Side-chain replacements in a minibinder for ADP-ribosylation factor-like protein 11

Target, vertebrate ADP-ribosylation factor-like protein 11: VLTGFSNDPQETLHVVMVGLDSAGKTTVLYRLKLHEFVDSVPTIGFNAERVRLAGPGASRGPRCHLWDVGGQEKLRPLWRPYSRRADGLVFVVDSADAMRLDEARAELHRVTRLQENQGTPLLVIANKQDLPRALDVAEVQRRLALEELSASTPHHTQPACAITGEGLEEGMEQLHRMILKRRRRRKKKQ

Starting binder, 86 residues: MVSKVGDQLLEIVKGAGIESVDEFFEYIDENFTEEDAKDYKEEGVSLDGLREVKEKVLSNKKLSDSQIVFLQYLPFFIFLKIWENE

This is the structural model for those sequences.
């Protein structure tokens, strides 16, 4: 059992959140920051917030610098420089928009294959699970071809509804665990 | 002169205490170095390109797709610098 969610008392997580436009990234950001729904405006570049993640039970987890990066096609080149030094990557997908899942798949694999992201833990948030058309986790995983990810890329797929907040804390907890595991591995190789 | 692009930039960086487009570019001129740009030149991040992008923003001229990417990177750089000091 870990003595906490961080082995370094000065540790702050650097997490970059990407995904197609309209997937709900900004709603995720402000739900995690404010613990309530805030009607968000279109993202023209990025939104960035300092959030405190939840720990086990009601305890406090680590601090997190969370970067919500614009998902419009012309902005996707920014995903590379934005992910520099990222401890974790979050990919938000609209589970109810099956028509864009091939596009989401292509972008997910493009960003995870970048040199900067080799081995970076990946959280996939299967958002909008409140909608009747939402695909379940297994189908989202299949459509995103997550089995094709490198063995060095730890990943977790989390069903969520950003509007209500359901699933978000659980997903971030899984991401945090993967980040800590990677840091222990990298420390051994030094 | 405040352009539509300038207004959008100021909205993004308001949390950093930057209140004008001139102040935005002054911060960049003072802090953004070739080391910051070297690995991202293919994404349009370049020190050499900064002068042209600044001129176009201040004169409300159309930016190319690569210049838009470069311009959108700069607010991220500012927050990265500020947050690294905390």
């Amino acid at each position: 059992v870990l003595t906490g969610f961080s082995n370094d008392p000065q540790e702050t997580l650097h997490v970059v959140m990407v995904g197609l436009d309209s997937a709900g990234k900004t709603t995720v950001l402000y739900r995690l920051k404010l613990h309530e729904f805030v009607d968000s405006v279109p993202t023209i570049g990025f939104n960035a917030e300092r959030v405190r993640l939840a720990g086990p039970g009601a305890s406090r987890g680590p601090r997190c610098h969370l970067w919500d990066v614009g998902g419009q096609e012309k902005l996707r080149p920014l995903w590379r420089p934005y992910s520099r030094r990222a401890d974790g990557l979050v990919f938000v997908v609209d589970s109810a928009d099956a028509m864009r899942l091939d596009e989401a798949r292509a972008e997910l694999h493009r960003v995870t294959r970048l040199q900067e992201n080799q081995g970076t833990p990946l959280l996939v948030i299967a958002n909008k699970q409140d909608l009747p058309r939402a695909l379940d986790v297994a189908e989202v995983q299949r459509r995103l071809a997550l089995e094709e990810l490198s063995a060095s890329t730890p990943h977790h797929t989390q069903p969520a509804c950003a509007i209500t907040g359901e699933g978000l804390e659980e997903g971030m907890e899984q991401l945090h665990r993967m980040i800590l595991k990677r840091r222990r591995r990298r420390k051994k190789k030094q | 002169m405040v352009s539509k692009v300038g207004d959008q930039l100021l909205e993004i960086v308001k949390g950093a205490g930057i209140e004008s487009v001139d102040e935005f570019f002054e911060y960049i001129d003072e802090n953004f170095t070739e080391e910051d740009a070297k690995d991202y030149k293919e994404e349009g991040v370049s020190l050499d390109g900064l002068r042209e992008v600044k001129e176009k923003v201040l004169s409300n001229k159309k930016l190319s797709d690569s210049q838009i990417v470069f311009l959108q990177y700069l607010p991220f750089f500012i927050f990265l610098k500020i947050w690294e000091n905390e």

The site on the target is a hydrophobic surface formed by Ile44, Phe46, Trp67 and a helical stretch carrying Leu75, Pro77, Leu78, Pro81 and Tyr82. The target's basic Lys74, Arg80, Arg84 and Arg85 border it. The binder lays helix 5 across this surface, while its helix 1 meets target Ile44 and Phe46 and its loop around Tyr40 faces the arginines.

All structures and outcomes here are computed, and none has been tested experimentally. Each trial makes replacements in the template, the best design so far, and is compared with it.

1. What does Val5Ile + Ile12Gln + Leu80Tyr do to the starting binder? Prediction: computed binding goes up. In helix 1, position 12 trades packing against target Ile44 and Phe46 for a hydrogen bond to the Ile44 backbone, while position 5 has no lasting contact before or after. In helix 5, Leu80 only grazes the target, whereas Tyr80 rests against target Arg85 and hydrogen bonds to it. Either new bond could help, but their effects cannot be separated. All three replacements enter the template.

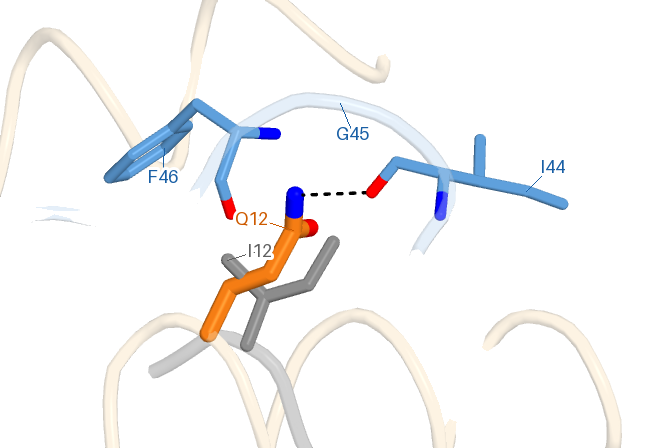
Ile12Gln beside target Ile44, Gly45 and Phe46, with the old side chain gray, the new one orange and target residues blue. Each close-up shows one of several predicted models, with close polar atoms joined by dashes; the text counts only contacts that most of the models share.

2. How does Gln72Leu + Phe76Lys in helix 5 fare? Prediction: the modelled interaction gets stronger. Gln72 lies against target Ile44 and Gly45; Leu72 reaches Ile44, Phe46 and Leu78 and keeps the backbone hydrogen bond to target Tyr82. Lys76 retains the phenylalanine's contacts with target Trp67 and Tyr82 but gives up Phe46 and Pro81. Leucine plausibly suits its nonpolar surroundings better than glutamine, though the gain belongs to the pair. Both are carried forward.

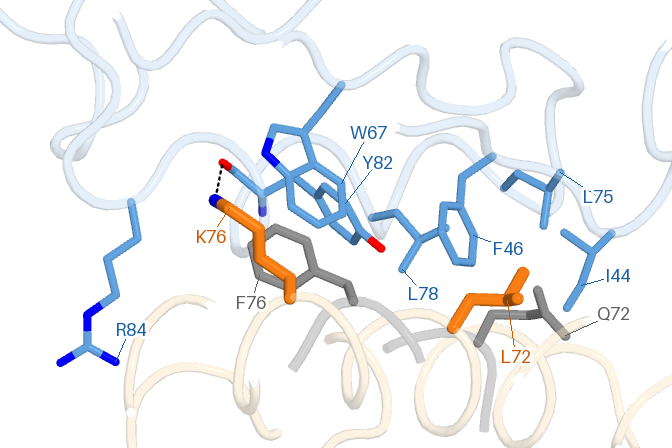
Gln72Leu + Phe76Lys among target Ile44, Phe46, Trp67, Leu78 and Tyr82.

3. What happens with Val69Lys in helix 5? Prediction: a large loss in computed binding. Val69 sits against target Pro77 and Leu78, and with lysine there the binder cannot be placed reliably. A long, charged side chain probably fits poorly on this nonpolar patch, especially near target Lys74. The template stays.

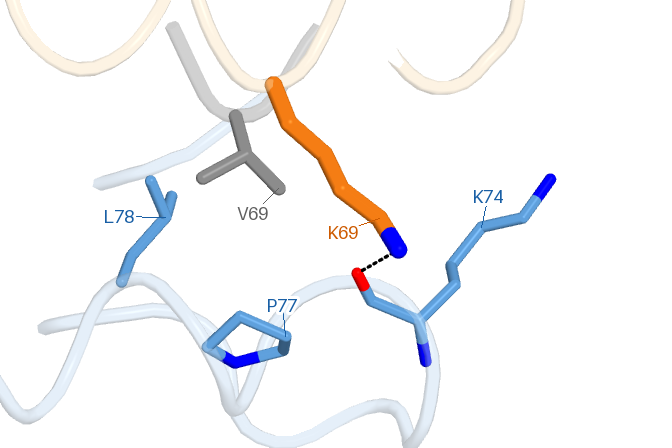
Val69Lys with target Lys74, Pro77 and Leu78.

4. What about Asp39Glu + Val69Lys + Phe70Ile? Prediction: computed binding goes down sharply. Lys69 loses the valine's packing on target Pro77 and Leu78, and neighboring position 70 has no stable contact either way. In the loop, Glu39 moves a backbone hydrogen bond from target Arg80 to Arg84 and forms a salt bridge with Arg85. Trial 3 makes the lysine the likeliest cause. Nothing is kept.

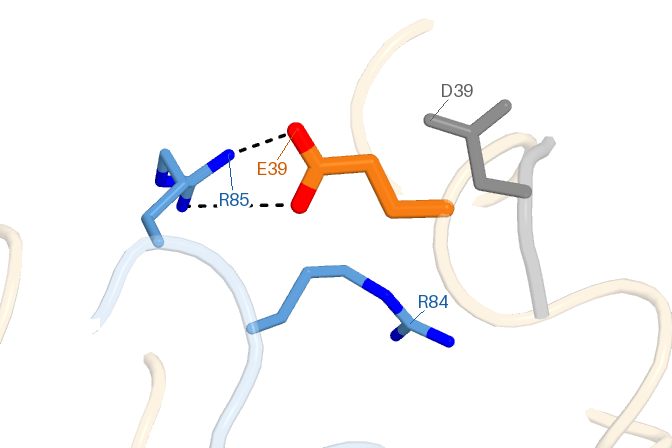
Asp39Glu near target Arg84 and Arg85, with the old binder laid onto the new pose.

5. Which way does Lys4Ser + Asp39Glu move the design? Prediction: the modelled interaction gets weaker, so the template stands. Position 4, in helix 1, has no regular target partner in either form. Glu39 again bonds to target Arg84 and Arg85 in place of Arg80, while binder Tyr40 loses its hydrogen bond to target Glu116 and binder Glu43 leaves target Pro77. The new salt bridge may come at the cost of the loop's fit.

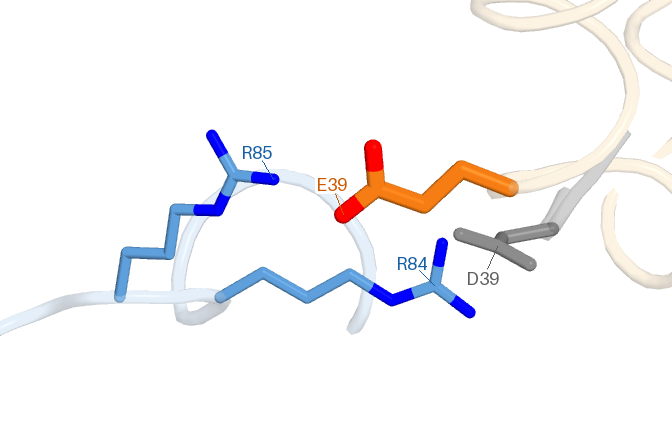
Asp39Glu with target Arg84 and Arg85, the old binder superimposed on the new pose.

6. What follows from Tyr73Leu in helix 5? Prediction: a loss in expected affinity. Tyr73 packs against target Pro81, while leucine touches Leu78 and Tyr82 as well. However, binder Asp39 and Tyr40 lose their hold on target Arg80, and Ile5 leaves target Ile44. Aromatic rings stack well on proline, and this one may also help position the binder's loop. Tyrosine stays.

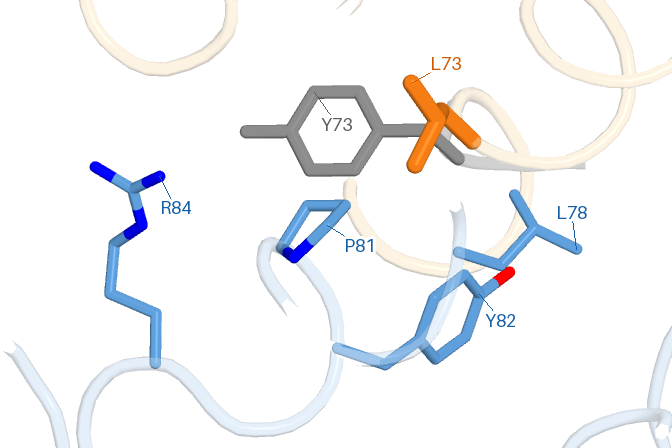
Tyr73Leu beside target Leu78, Pro81, Tyr82 and Arg84.

7. How does Leu9Arg + Pro75Ser + Phe79Leu compare? Prediction: modelled affinity is much lower, and the set is dropped. Arg9, in helix 1, loses the leucine's faint contact with target Ile44, and binder Ile5 and Gln8 leave that residue too. In helix 5, Ser75 still meets target Phe46, and Leu79 touches Phe46 in addition to Trp67. The new charge may unsettle helix 1, but no replacement is tested alone.

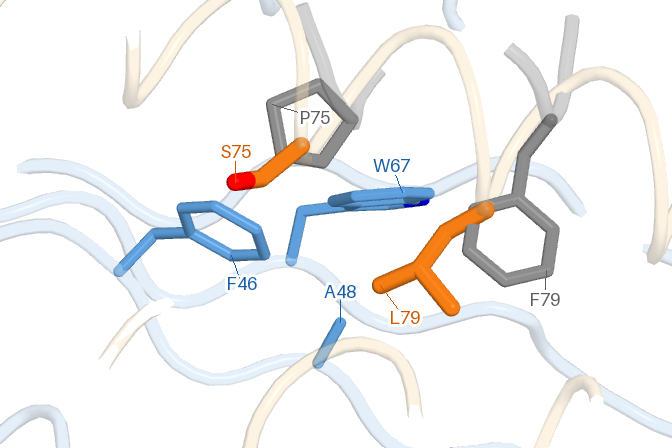
Pro75Ser + Phe79Leu with target Phe46, Ala48 and Trp67.

8. What is the effect of Asp39Glu + Lys41Arg + Ile78Val? Prediction: computed binding goes down. Loop position 41 and helix position 78 make no lasting target contact before or after. Glu39 forms salt bridges with target Arg84 and Arg85, but binder Tyr40 loses target Arg80 and Glu116, and Glu43 loses target Pro77. As in trial 5, extra charge pairing seems not to repay a disturbed loop. The template is unchanged.

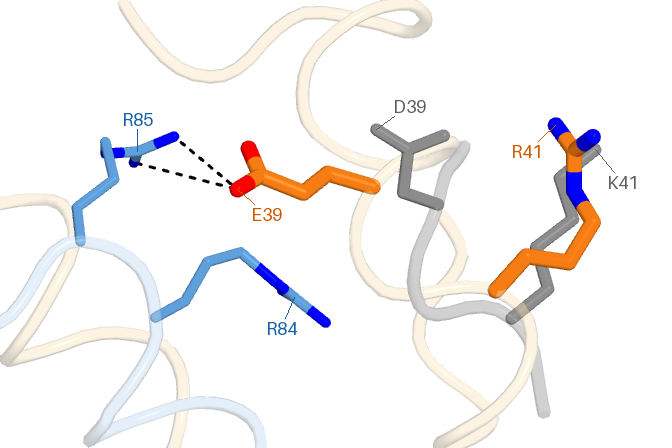
Asp39Glu + Lys41Arg with target Arg84 and Arg85, the old binder laid onto the new pose.

9. And Asp39Glu + Val69Lys as a pair? Prediction: the modelled interaction gets far weaker. In the template, Asp39 bonds through its backbone to target Arg80 and Val69 covers target Pro77 and Leu78. The variant has no dependable binding arrangement, so its contacts cannot be read. This echoes Val69Lys alone, and neither replacement is kept.

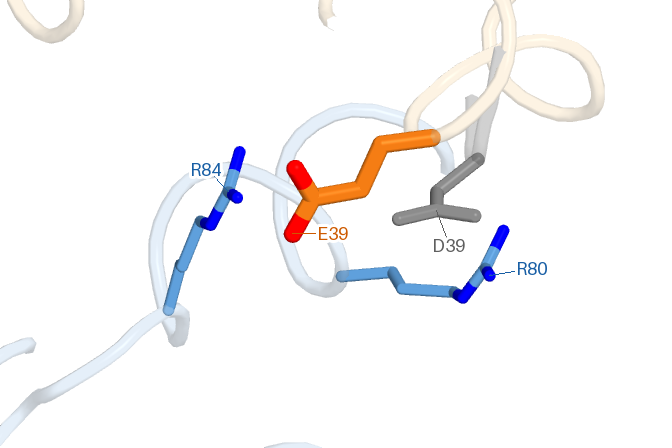
Asp39Glu near target Arg80 and Arg84, with the variant laid onto the template's pose.

10. What does Leu72Met + Tyr80Glu in helix 5 bring? Prediction: a large loss in expected affinity. Met72 keeps target Leu78 and the backbone bond to Tyr82 but loses Ile44 and Phe46. Glu80 gives up the tyrosine's contacts with target Arg85, despite its complementary charge, and only brushes target His14 and Trp67. Thinner packing at either position could be responsible. Both are discarded.

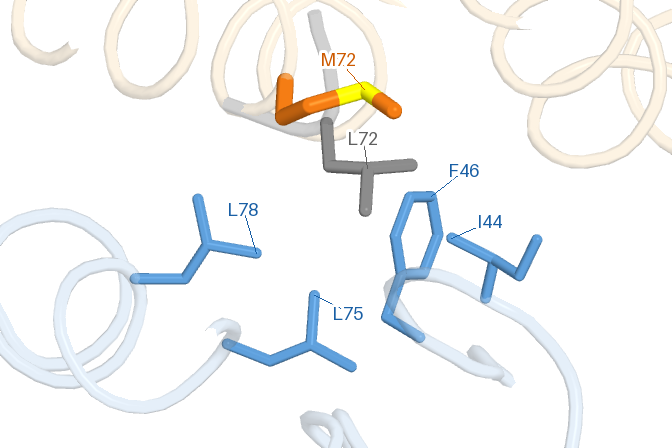
Leu72Met among target Ile44, Phe46, Leu75 and Leu78.

11. How does Phe79Ile do by itself? Prediction: modelled affinity is lower. Both side chains rest on target Trp67, but binder Ile5 loses target Ile44, and Asp39 and Tyr40 lose target Arg80. The smaller, branched residue may alter how helix 5 seats the binder, though the local contact does not explain the result. The template keeps Phe79.

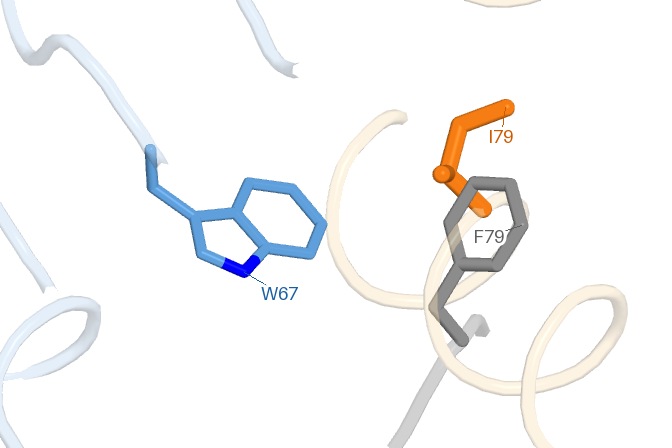
Phe79Ile beside target Trp67.

12. What comes of Ile68Leu + Val69Lys? Prediction: computed binding drops steeply, and the template stays. Ile68, in helix 5, skims target Leu75 beside the Val69 contact with target Pro77 and Leu78. The variant cannot be positioned with confidence. Since Val69Lys does this alone, the trial says little about leucine at 68.

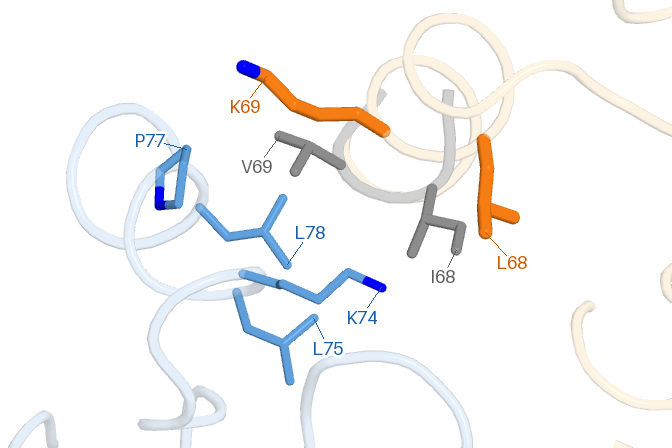
Ile68Leu + Val69Lys with target Lys74, Leu75, Pro77 and Leu78.

13. Where does Tyr73Trp + Trp83Tyr + Glu86Asn lead? Prediction: expected affinity is far lower, with no trustworthy model of the complex. In the template, Tyr73 covers target Pro81, Trp83 near the end of helix 5 lies against target His14, His65 and Trp67, and terminal Glu86 has no settled partner. A larger ring at 73 might crowd the interface, or a smaller one at 83 cover too little. None is adopted.

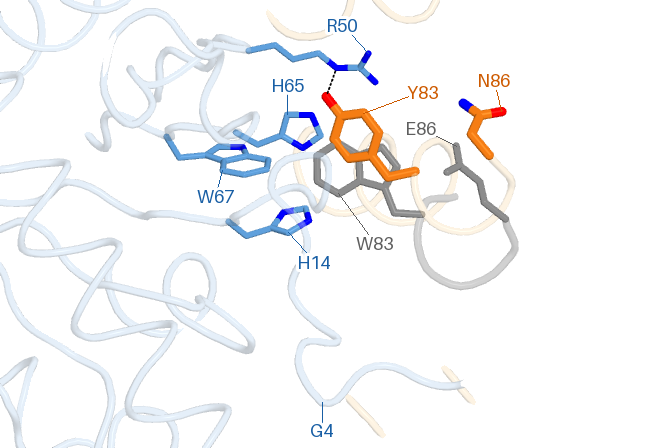
Trp83Tyr + Glu86Asn with target His14, Arg50, His65 and Trp67.

14. What happens with Ile68Leu + Ile78Val + Phe79Ile in helix 5? Prediction: a large gain in computed binding. Leu68 packs against target Leu75, which isoleucine hardly reaches. Position 78 remains without a steady contact, and Ile79 stays on target Trp67. Binder Tyr80 gains target His14 and loses its hydrogen bond to target Arg85. Closer packing at 68 is a plausible contributor, but it is not isolated, and Phe79Ile, unfavorable alone, may behave differently in this company. All three join the template.

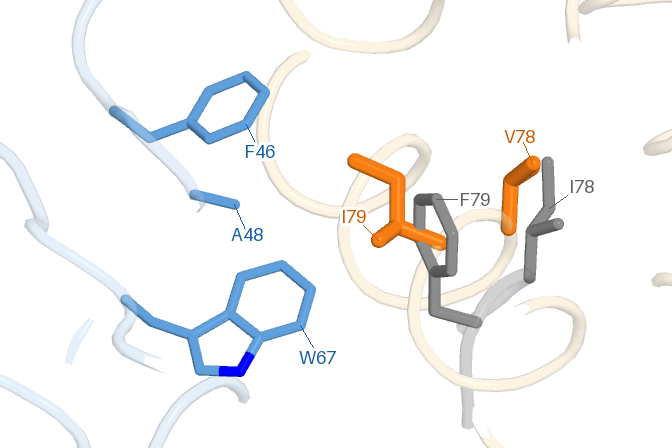
Ile78Val + Phe79Ile with target Phe46, Ala48 and Trp67.

15. What does Val69Lys do in this template? Prediction: the modelled interaction gets much weaker. Lysine makes only glancing contact with target Pro77 and Leu78, where valine packs. New salt bridges from binder Asp39 and Glu42 to target Arg85 and Arg80, respectively, apparently cannot compensate. Valine is retained.

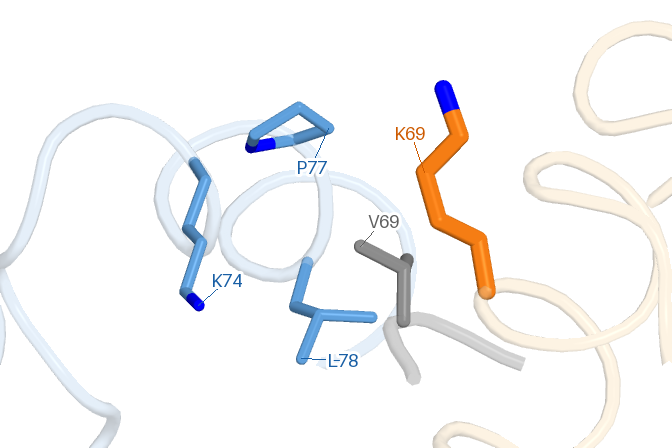
Val69Lys beside target Lys74, Pro77 and Leu78.

16. How does Pro75Ala in helix 5 fare? Prediction: modelled affinity is higher. Alanine lies against target Phe46 as proline does. Binder Leu72 adds target Gly45, and Ile5 takes over from Leu9 on target Ile44, while Lys76 loses a hydrogen bond to the backbone of target Tyr82. Alanine supplies the backbone NH that proline lacks, so a more regular helix may explain the gain. It is kept.

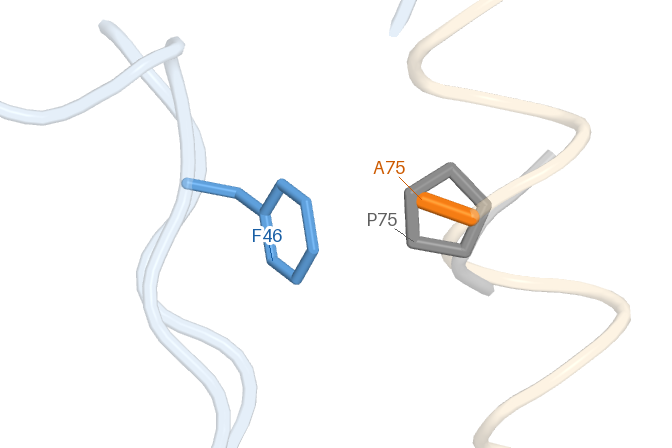
Pro75Ala beside target Phe46.

The best design overall comes from trial 16 and has much higher predicted affinity than the start, with a confidently modelled interface. It carries Val5Ile + Ile12Gln + Ile68Leu + Gln72Leu + Pro75Ala + Phe76Lys + Ile78Val + Phe79Ile + Leu80Tyr.

Final binder: MVSKIGDQLLEQVKGAGIESVDEFFEYIDENFTEEDAKDYKEEGVSLDGLREVKEKVLSNKKLSDSQLVFLLYLAKFVIYKIWENE

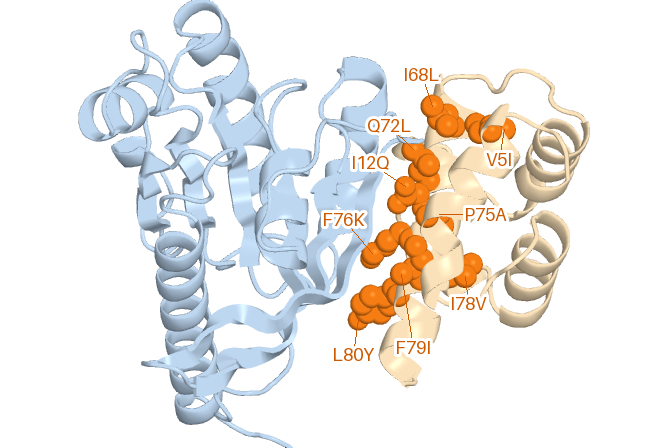
The whole final complex, with the target pale blue, the binder pale orange and side chains that differ from the start as orange spheres.

What does this target want from a binder? The predictions favor a helix with a closely fitted, mostly nonpolar face: Leu68 on target Leu75, Val69 on target Pro77 and Leu78, and Leu72 across target Ile44, Gly45, Phe46 and Leu78. Single replacements support valine over lysine at 69, tyrosine over leucine at 73 against target Pro81, and alanine over proline at 75 against target Phe46. Binder Lys76, Ile79 and Trp83 gather around target Trp67, though they, like the two leucines, are supported only in combinations.

At the edges, the favored design places Ile5 and Gln8 on target Ile44 and hydrogen bonds Gln12 to target Asn47. Its loop holds target Arg80 through Asp39, Tyr40 and Glu43. The predictions argue most clearly against lysine at 69, and also against Phe79Ile alone and the tested combinations that lengthen Asp39 or put a charge at 9 or 80. They favor preserving the nonpolar packing and the loop's fit over adding salt bridges to the target's arginines.